# Fitting a minibinder to a methionine-rich surface

Methionine is an awkward thing to grip. Its side chain is oily and flexible, so a patch rich in it offers plenty of surface to bury but little fixed shape and few polar groups to orient a partner. That is the problem posed by a mostly helical site on our target, a bacterial DUF4878 domain-containing protein.

The target sequence: MAELKEAADRFAKDLMAQNIAGLMLAFTPAGMMKAMAMQGQMAAAGPQPPPTGYEVTVDGEDSALVVLKNSNGEAKISTKWMLDPATSTWKVDDIQVQAEPQG

The starting minibinder, 92 residues long: SSPRDIAELKRLFREAMRLYDEYARKLDREEEEAKRVSEAAETAVREKKFRAEFYKFLFKKRLRQDLEAGEYKQAVKDTRQMVEALRIKIAA

Predicted complex (target, then binder):
């Protein structure tokens, strides 16, 4: 649980910073397909101000809510995680922006 | 200014592109093996290849933004991190 919080914090920081190298390593294959869909959905909402902060709330053994904030509001991102047995590292296995990005 | 940062970035970017090519060739070999296993295995590798190209595109886009903003130190850091990430992907 503490390790999940640390992984989710790193993930949130990578999202804010657009750290492509970190994001490339962060997903299972299934999670990445969902992340690409989410990126398309968020891009369709139009340009956004740069992120100014984040919050991470772990809400179970394998789930975290990642909130990204900017001057317009918040995007709430649900993540489900899997501990990769090959590397003993947490990977995002499912990801979805909650309804109504920022408002 | 940043002549050393620009020189370092060019060196690292060439290495990152070389590693992307190496990863792409690894994935091509994986795809050939997957064709012998199943349609689902082939599809999974094809999706992995698409994801690799997507990351390459995003990386180049972010790098262009850094350079246009004059953020040469950040560009060097990001590119060094990409080299390391690609080495991890290739070794896996």
């Amino acid at each position: 649980m503490a390790e999940l919080k640390e992984a989710a914090d790193r993930f949130a920081k990578d999202l804010m910073a657009q750290n492509i190298a970190g994001l490339m390593l962060a997903f299972t294959p299934a999670g990445m397909m969902k992340a690409m869909a989410m990126q398309g959905q968020m891009a369709a909402a139009g340009p956004q101000p740069p992120p100014t902060g984040y919050e991470v709330t772990v809400d179970g053994e394998d789930s975290a809510l990642v909130v990204l904030k900017n001057s317009n509001g918040e995007a709430k991102i649900s993540t489900k995680w899997m501990l990769d047995p090959a590397t003993s590292t947490w990977k995002v296995d499912d990801i979805q922006v909650q309804a109504e990005p920022q408002g | 200014s940043s002549p050393r940062d620009i020189a370092e970035l060019k060196r690292l970017f060439r290495e990152a592109m070389r590693l992307y090519d190496e990863y792409a060739r690894k994935l091509d070999r994986e795809e050939e093996e997957a064709k012998r296993v199943s349609e689902a295995a082939e599809t999974a590798v094809r999706e992995k290849k698409f994801r690799a190209e997507f990351y390459k595109f995003l990386f180049k886009k972010r790098l262009r933004q850094d350079l246009e903003a004059g953020e040469y130190k950040q560009a060097v850091k990001d590119t060094r991190q990409m080299v390391e990430a690609l080495r991890i992907k290739i070794a896996a």

Each round makes one or more substitutions in the parent sequence, meaning the best binder so far, and is judged against it. All structures and outcomes here come from computation, with nothing measured in an assay.

## Round 1: L58->Y

The predicted binding outlook for L58->Y is negative. This substitution puts a larger, partly polar ring on the binder's second helix. Neither version can be placed reliably on the target, so contacts cannot explain the result. L58 stays.

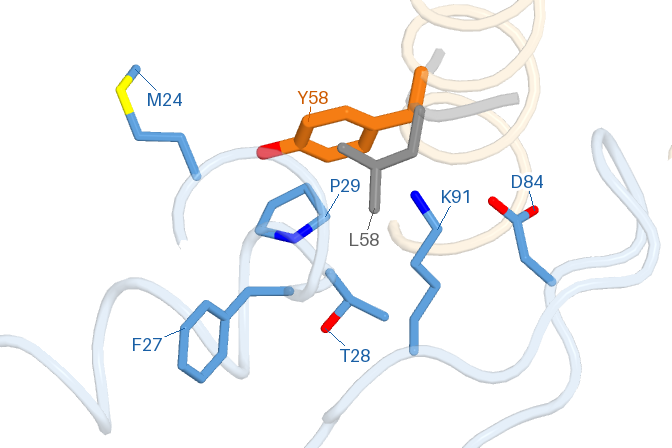
L58->Y near target M24, F27 and P29, with the old binder laid onto the new pose; the old side chain is gray, the new one orange and target residues blue. Only one of the repeated predictions is pictured each time, with dashes for its possible hydrogen bonds; the description keeps to bonds found in a majority of the models.

## Round 2: F59->L

F59->L is predicted to weaken binding. This second-helix position remains hydrophobic but loses its ring. With the binding geometry uncertain before and after, the cause is unclear, and F59 is retained.

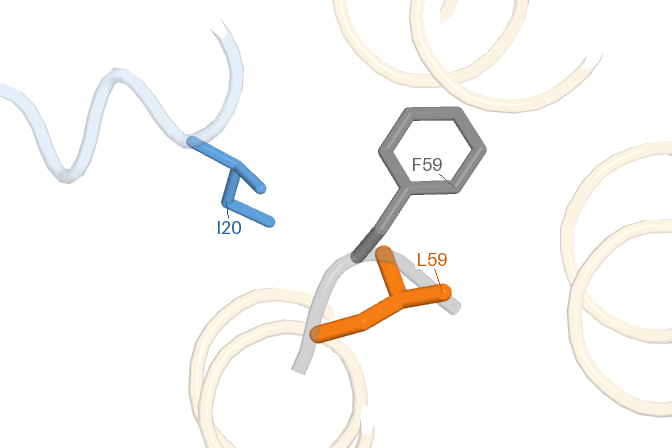
F59->L beside target I20.

## Round 3: Y20->F and F59->N

After Y20->F and F59->N, the modelled interface is plausibly less stable. The first helix loses a hydroxyl, while the second trades a ring for a polar amide. There is no trustworthy arrangement to inspect and no way to divide the blame. Both are dropped.

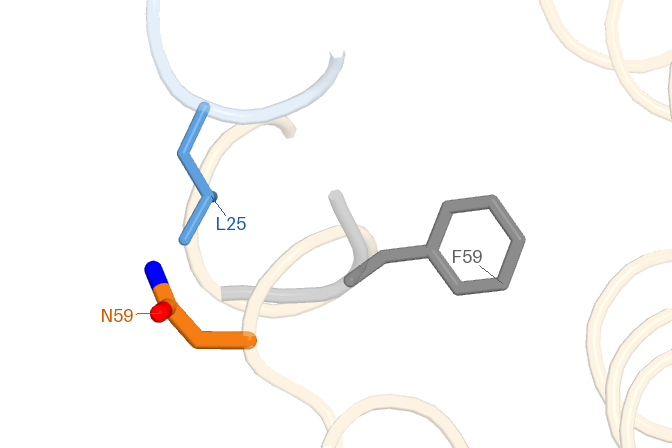
F59->N near target L25, with the old binder laid onto the new pose.

## Round 4: R51->K

The short version for R51->K: worse predicted binding. Lysine preserves the positive charge at this second-helix position, and the binder still finds no convincing placement. The starting design remains the parent sequence.

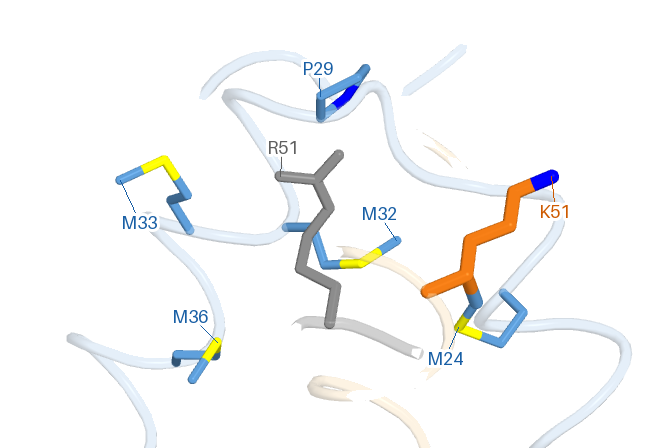
R51->K among target M24, P29, M32, M33 and M36.

## Round 5: R51->Y

Introducing R51->Y is expected to raise binding. The binder now takes up a defined position, with Y51 resting against target M32, M33 and M36. A neutral ring probably suits this methionine cluster better than arginine or lysine, whose charges are costly to remove from water. Y51 enters the parent sequence.

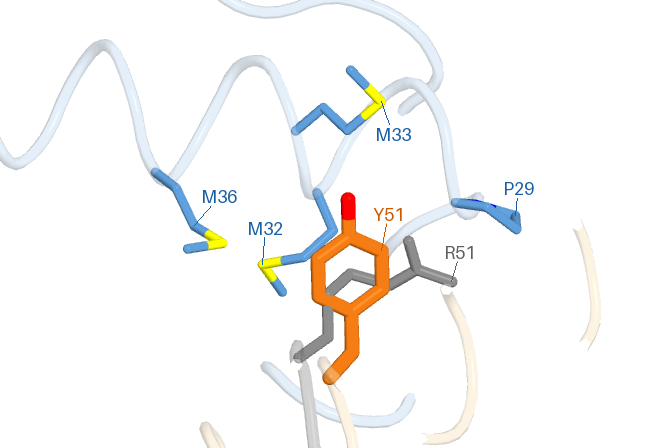
R51->Y with target P29, M32, M33 and M36.

## Round 6: R62->I

For R62->I, the computed binding outlook is strongly negative. From the second helix, R62 lies against target Q18 and hydrogen bonds to the backbone of target A17 and Q18. Isoleucine's short hydrocarbon side chain cannot make those bonds, and the variant has no reliable placement. Arginine may be the anchor that orients the binder, and it stays.

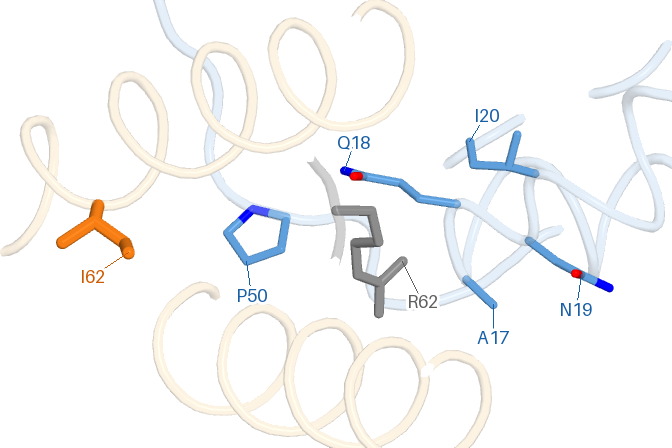
R62->I near target A17, Q18, N19 and I20, with the variant laid onto the earlier design's pose.

## Round 7: Y55->F

Y55->F strengthens predicted binding. On the second helix, Y55 touches target I20, M24 and M32 and hydrogen bonds to the M24 backbone. Phenylalanine gives up that bond, keeps those neighbours and adds target L23 and F27. In such an oily pocket, fuller packing seems to be worth more than the hydroxyl. F55 is carried forward.

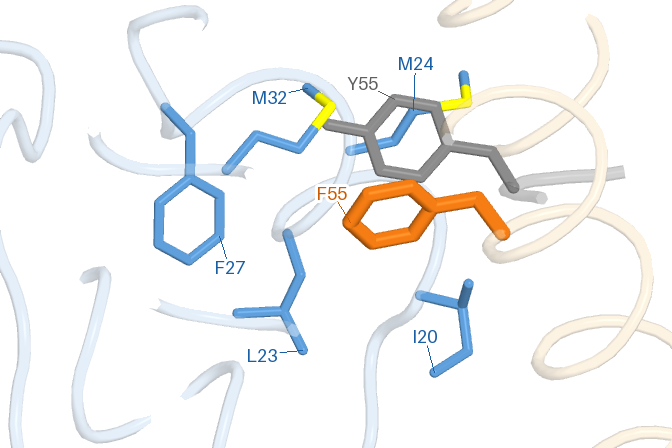
Y55->F among target I20, L23, M24, F27 and M32.

## Round 8: F54->Y

The modelled interface after F54->Y is plausibly more stable. F54, also on the second helix, leans on target M36 and Q39. Tyrosine holds on to M36 and forms a hydrogen bond with Q39. A hydroxyl may help here because a polar side chain is within reach. Y54 joins the parent sequence.

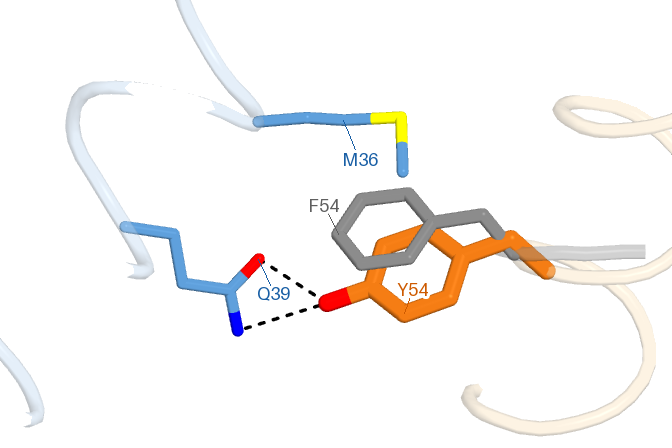
F54->Y beside target M36 and Q39.

## Round 9: F50->I

In short, F50->I likely makes no change to predicted binding. Either side chain meets target M36 from the second helix. Elsewhere, binder E47 picks up target M33 and binder R62 gains a backbone bond to target Q18, while binder Y54 loses its bond to target Q39. These shifts may roughly cancel. The parent sequence keeps F50.

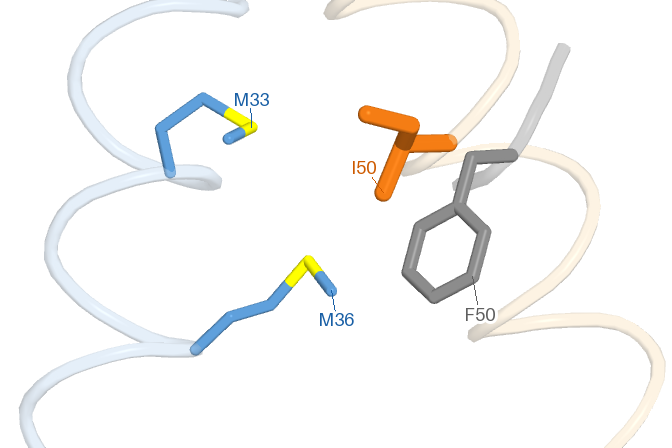
F50->I beside target M33 and M36.

## Round 10: R62->L and M82->Y

Introducing R62->L and M82->Y is expected to lower binding sharply. In the parent sequence, R62 bonds to the backbone of target A17 and touches I20, while M82, on the third helix, nestles against target I20, A21 and M24. The variant cannot be positioned with confidence. Losing arginine echoes round 6, but a bulky ring at 82 could also contribute. Neither is kept.

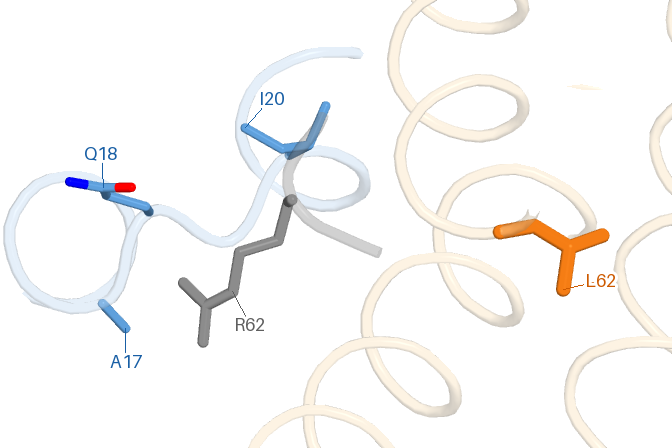
R62->L near target A17, Q18 and I20, with the variant laid onto the earlier design's pose.

## Round 11: F55->Q

The predicted binding outlook for F55->Q is strongly negative. F55 sits among target I20, L23, M24 and M32, and with glutamine the complex loses its defined arrangement. An amide probably pays heavily for shedding water among side chains that offer little hydrogen bonding in return. F55 remains.

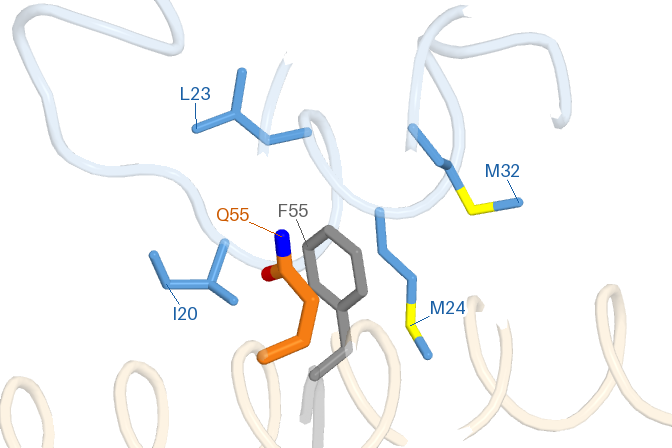
F55->Q with target I20, L23, M24 and M32.

## Round 12: F55->L and Q81->Y

Together, F55->L and Q81->Y weaken computed binding. Leucine reaches target I20 and M24 but lets go of L23 and M32. On the third helix, Q81 only grazes target N19 and A21, and tyrosine merely brushes A21. Binder Y54 also loses its packing against target M36 and gains some against Q39, while binder E47 meets target M33.

Thinner packing at 55 could explain the decline, but neither substitution is tested alone. Both are set aside.

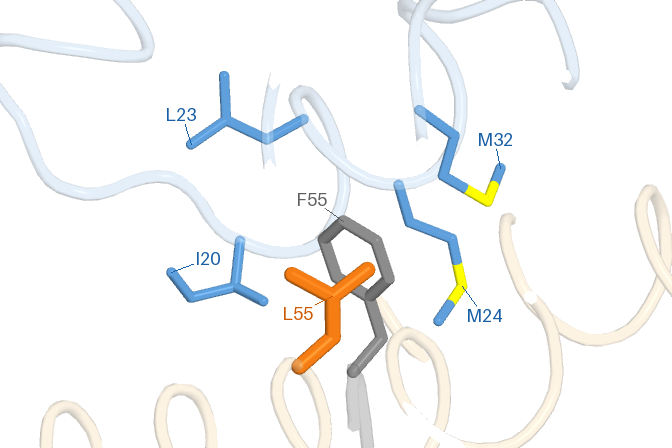
F55->L with target I20, L23, M24 and M32.

## Round 13: Q81->I and M82->Y

With Q81->I and M82->Y, the modelled interface is plausibly far less stable. No dependable binding geometry survives. Binder Q81 has only glancing contacts to lose, whereas M82 fits against target I20, A21 and M24, where a rigid ring may lack room. M82->Y now features in two large declines, which casts suspicion on it without isolating it. The parent sequence is unchanged.

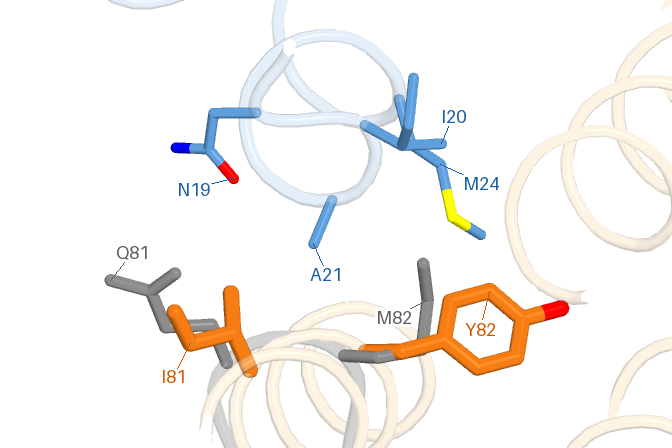
M82->Y and Q81->I near target N19, I20, A21 and M24.

## Round 14: F50->I and Y51->M

The short version for F50->I with Y51->M: better predicted binding. Position 51 shifts from target M32, M33 and M36 to F27 and M32, while isoleucine at 50 covers target M33 as well as M36. Binder E47 and K48 gain contacts with target M33 and P29 respectively, and binder R62 adds a bond to the backbone of target Q18.

Since F50->I alone is about neutral, the gain probably comes from the flexible methionine or from how the pair shares out the surface. Both are carried forward.

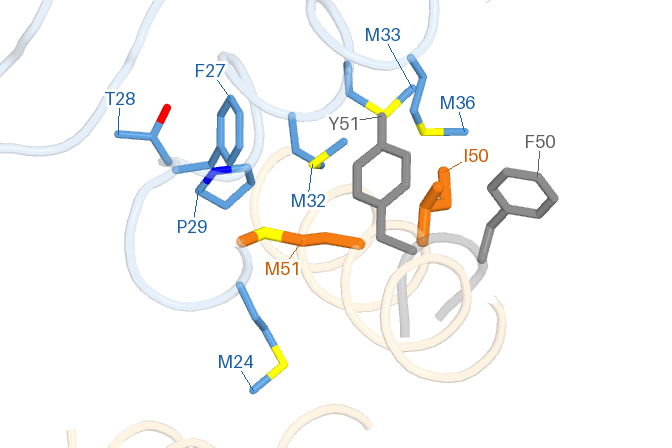
Y51->M and F50->I with target F27, P29, M32, M33 and M36.

## Round 15: A44->Y

Introducing A44->Y is predicted to raise binding. Alanine, earlier along the second helix, scarcely reaches target P29, while tyrosine lies against it. Aromatic rings often pair well with proline, and that may outweigh a contact lost between binder F55 and target F27. Y44 is adopted.

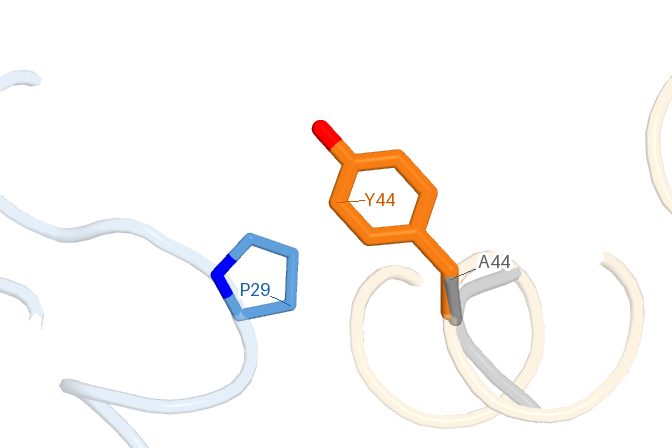
A44->Y beside target P29.

## Round 16: F55->H and L86->Y

The computed binding outlook for F55->H with L86->Y is negative. Histidine retains target I20, M24 and M32 but loses L23. On the third helix, position 86 touches target M24 before and after. A close approach between like charges, binder K89 and target K91, disappears without rescuing the design. Both substitutions bring polar atoms to an oily patch, so either could be responsible, and both are dropped.

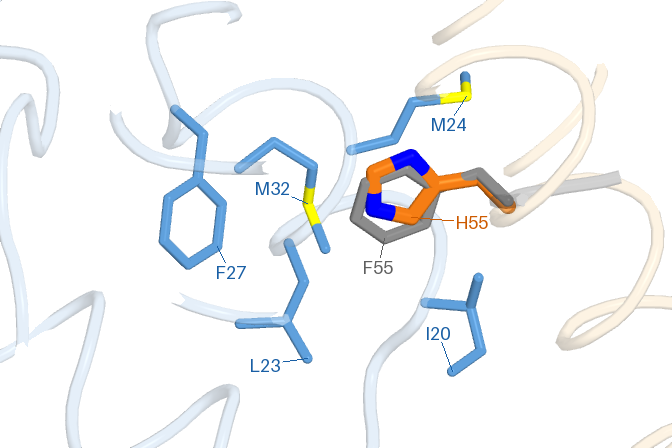
F55->H among target I20, L23, M24, F27 and M32.

## Round 17: K48->A and F55->L

K48->A with F55->L strengthens predicted binding. On the second helix, alanine maintains lysine's contact with target P29 without the charge. Leucine loses target L23 but holds I20, M24 and, unlike in round 12, M32. Binder M51 gains target M24 and binder F59 gains target I20, although binder K89 loses a hydrogen bond to the M24 backbone.

The smaller side chains may let their neighbours settle closer. Leucine has a different companion substitution and different surroundings than in round 12, so neither change can take sole credit. Both are kept.

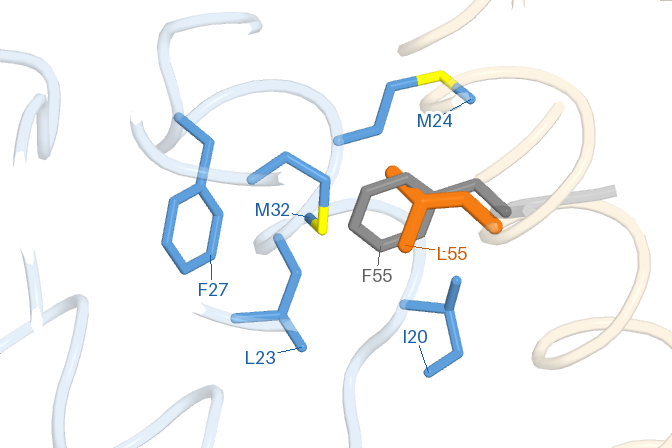
F55->L among target I20, L23, M24, F27 and M32.

## Round 18: A85->V

After A85->V, the modelled interface is plausibly as stable as before. On the third helix, alanine meets target A21 and L25, and valine adds M24. Binder Y23 and Q81 gain packing with target M24 and A21 respectively, but binder M82 loses target M24, and binder I88 and K89 lose target L25. The added bulk seems simply to redistribute contact, so A85 stays.

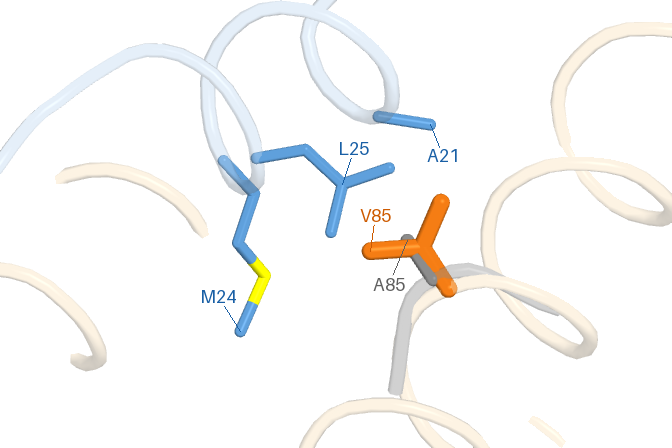
A85->V beside target A21, M24 and L25.

## What this target wants from a binder

The best design overall comes from round 17. It carries A44->Y, K48->A, F50->I, R51->M, F54->Y and Y55->L relative to the start, ranks far above it, and has a confidently predicted interface.

Its sequence: SSPRDIAELKRLFREAMRLYDEYARKLDREEEEAKRVSEAAETYVREAKIMAEYLKFLFKKRLRQDLEAGEYKQAVKDTRQMVEALRIKIAA

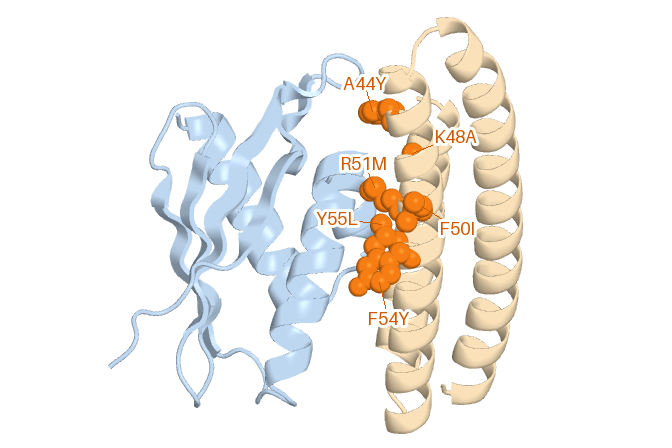
The final complex, with the target pale blue, the binder pale orange and side chains that differ from the start as orange spheres.

The predictions favor a largely hydrophobic face on the binder's second helix. I50, M51 and Y54 cover the target's M32, M33 and M36 cluster, with an uncharged side chain preferred at 51. Tyrosine beats phenylalanine at 54, though its bond to target Q39 is absent from the final model. Position 55 calls for a nonpolar residue against target I20, M24 and M32, either phenylalanine or, in the final setting, leucine. Binder L58 and F59 extend the cover over target I20.

Flanking that face, the predictions favor an aromatic ring at 44 against target P29 and an arginine at 62 that bonds to the backbone of target A17 and Q18. From the third helix, M82, A85, L86, I88 and K89 complete the packing around target A21, M24 and L25.

The designs to avoid, by these predictions, put charge at 51, a polar side chain at 55 or a plain hydrocarbon at 62. Tyrosine at 82 also looks risky, although it is only ever tried alongside another substitution.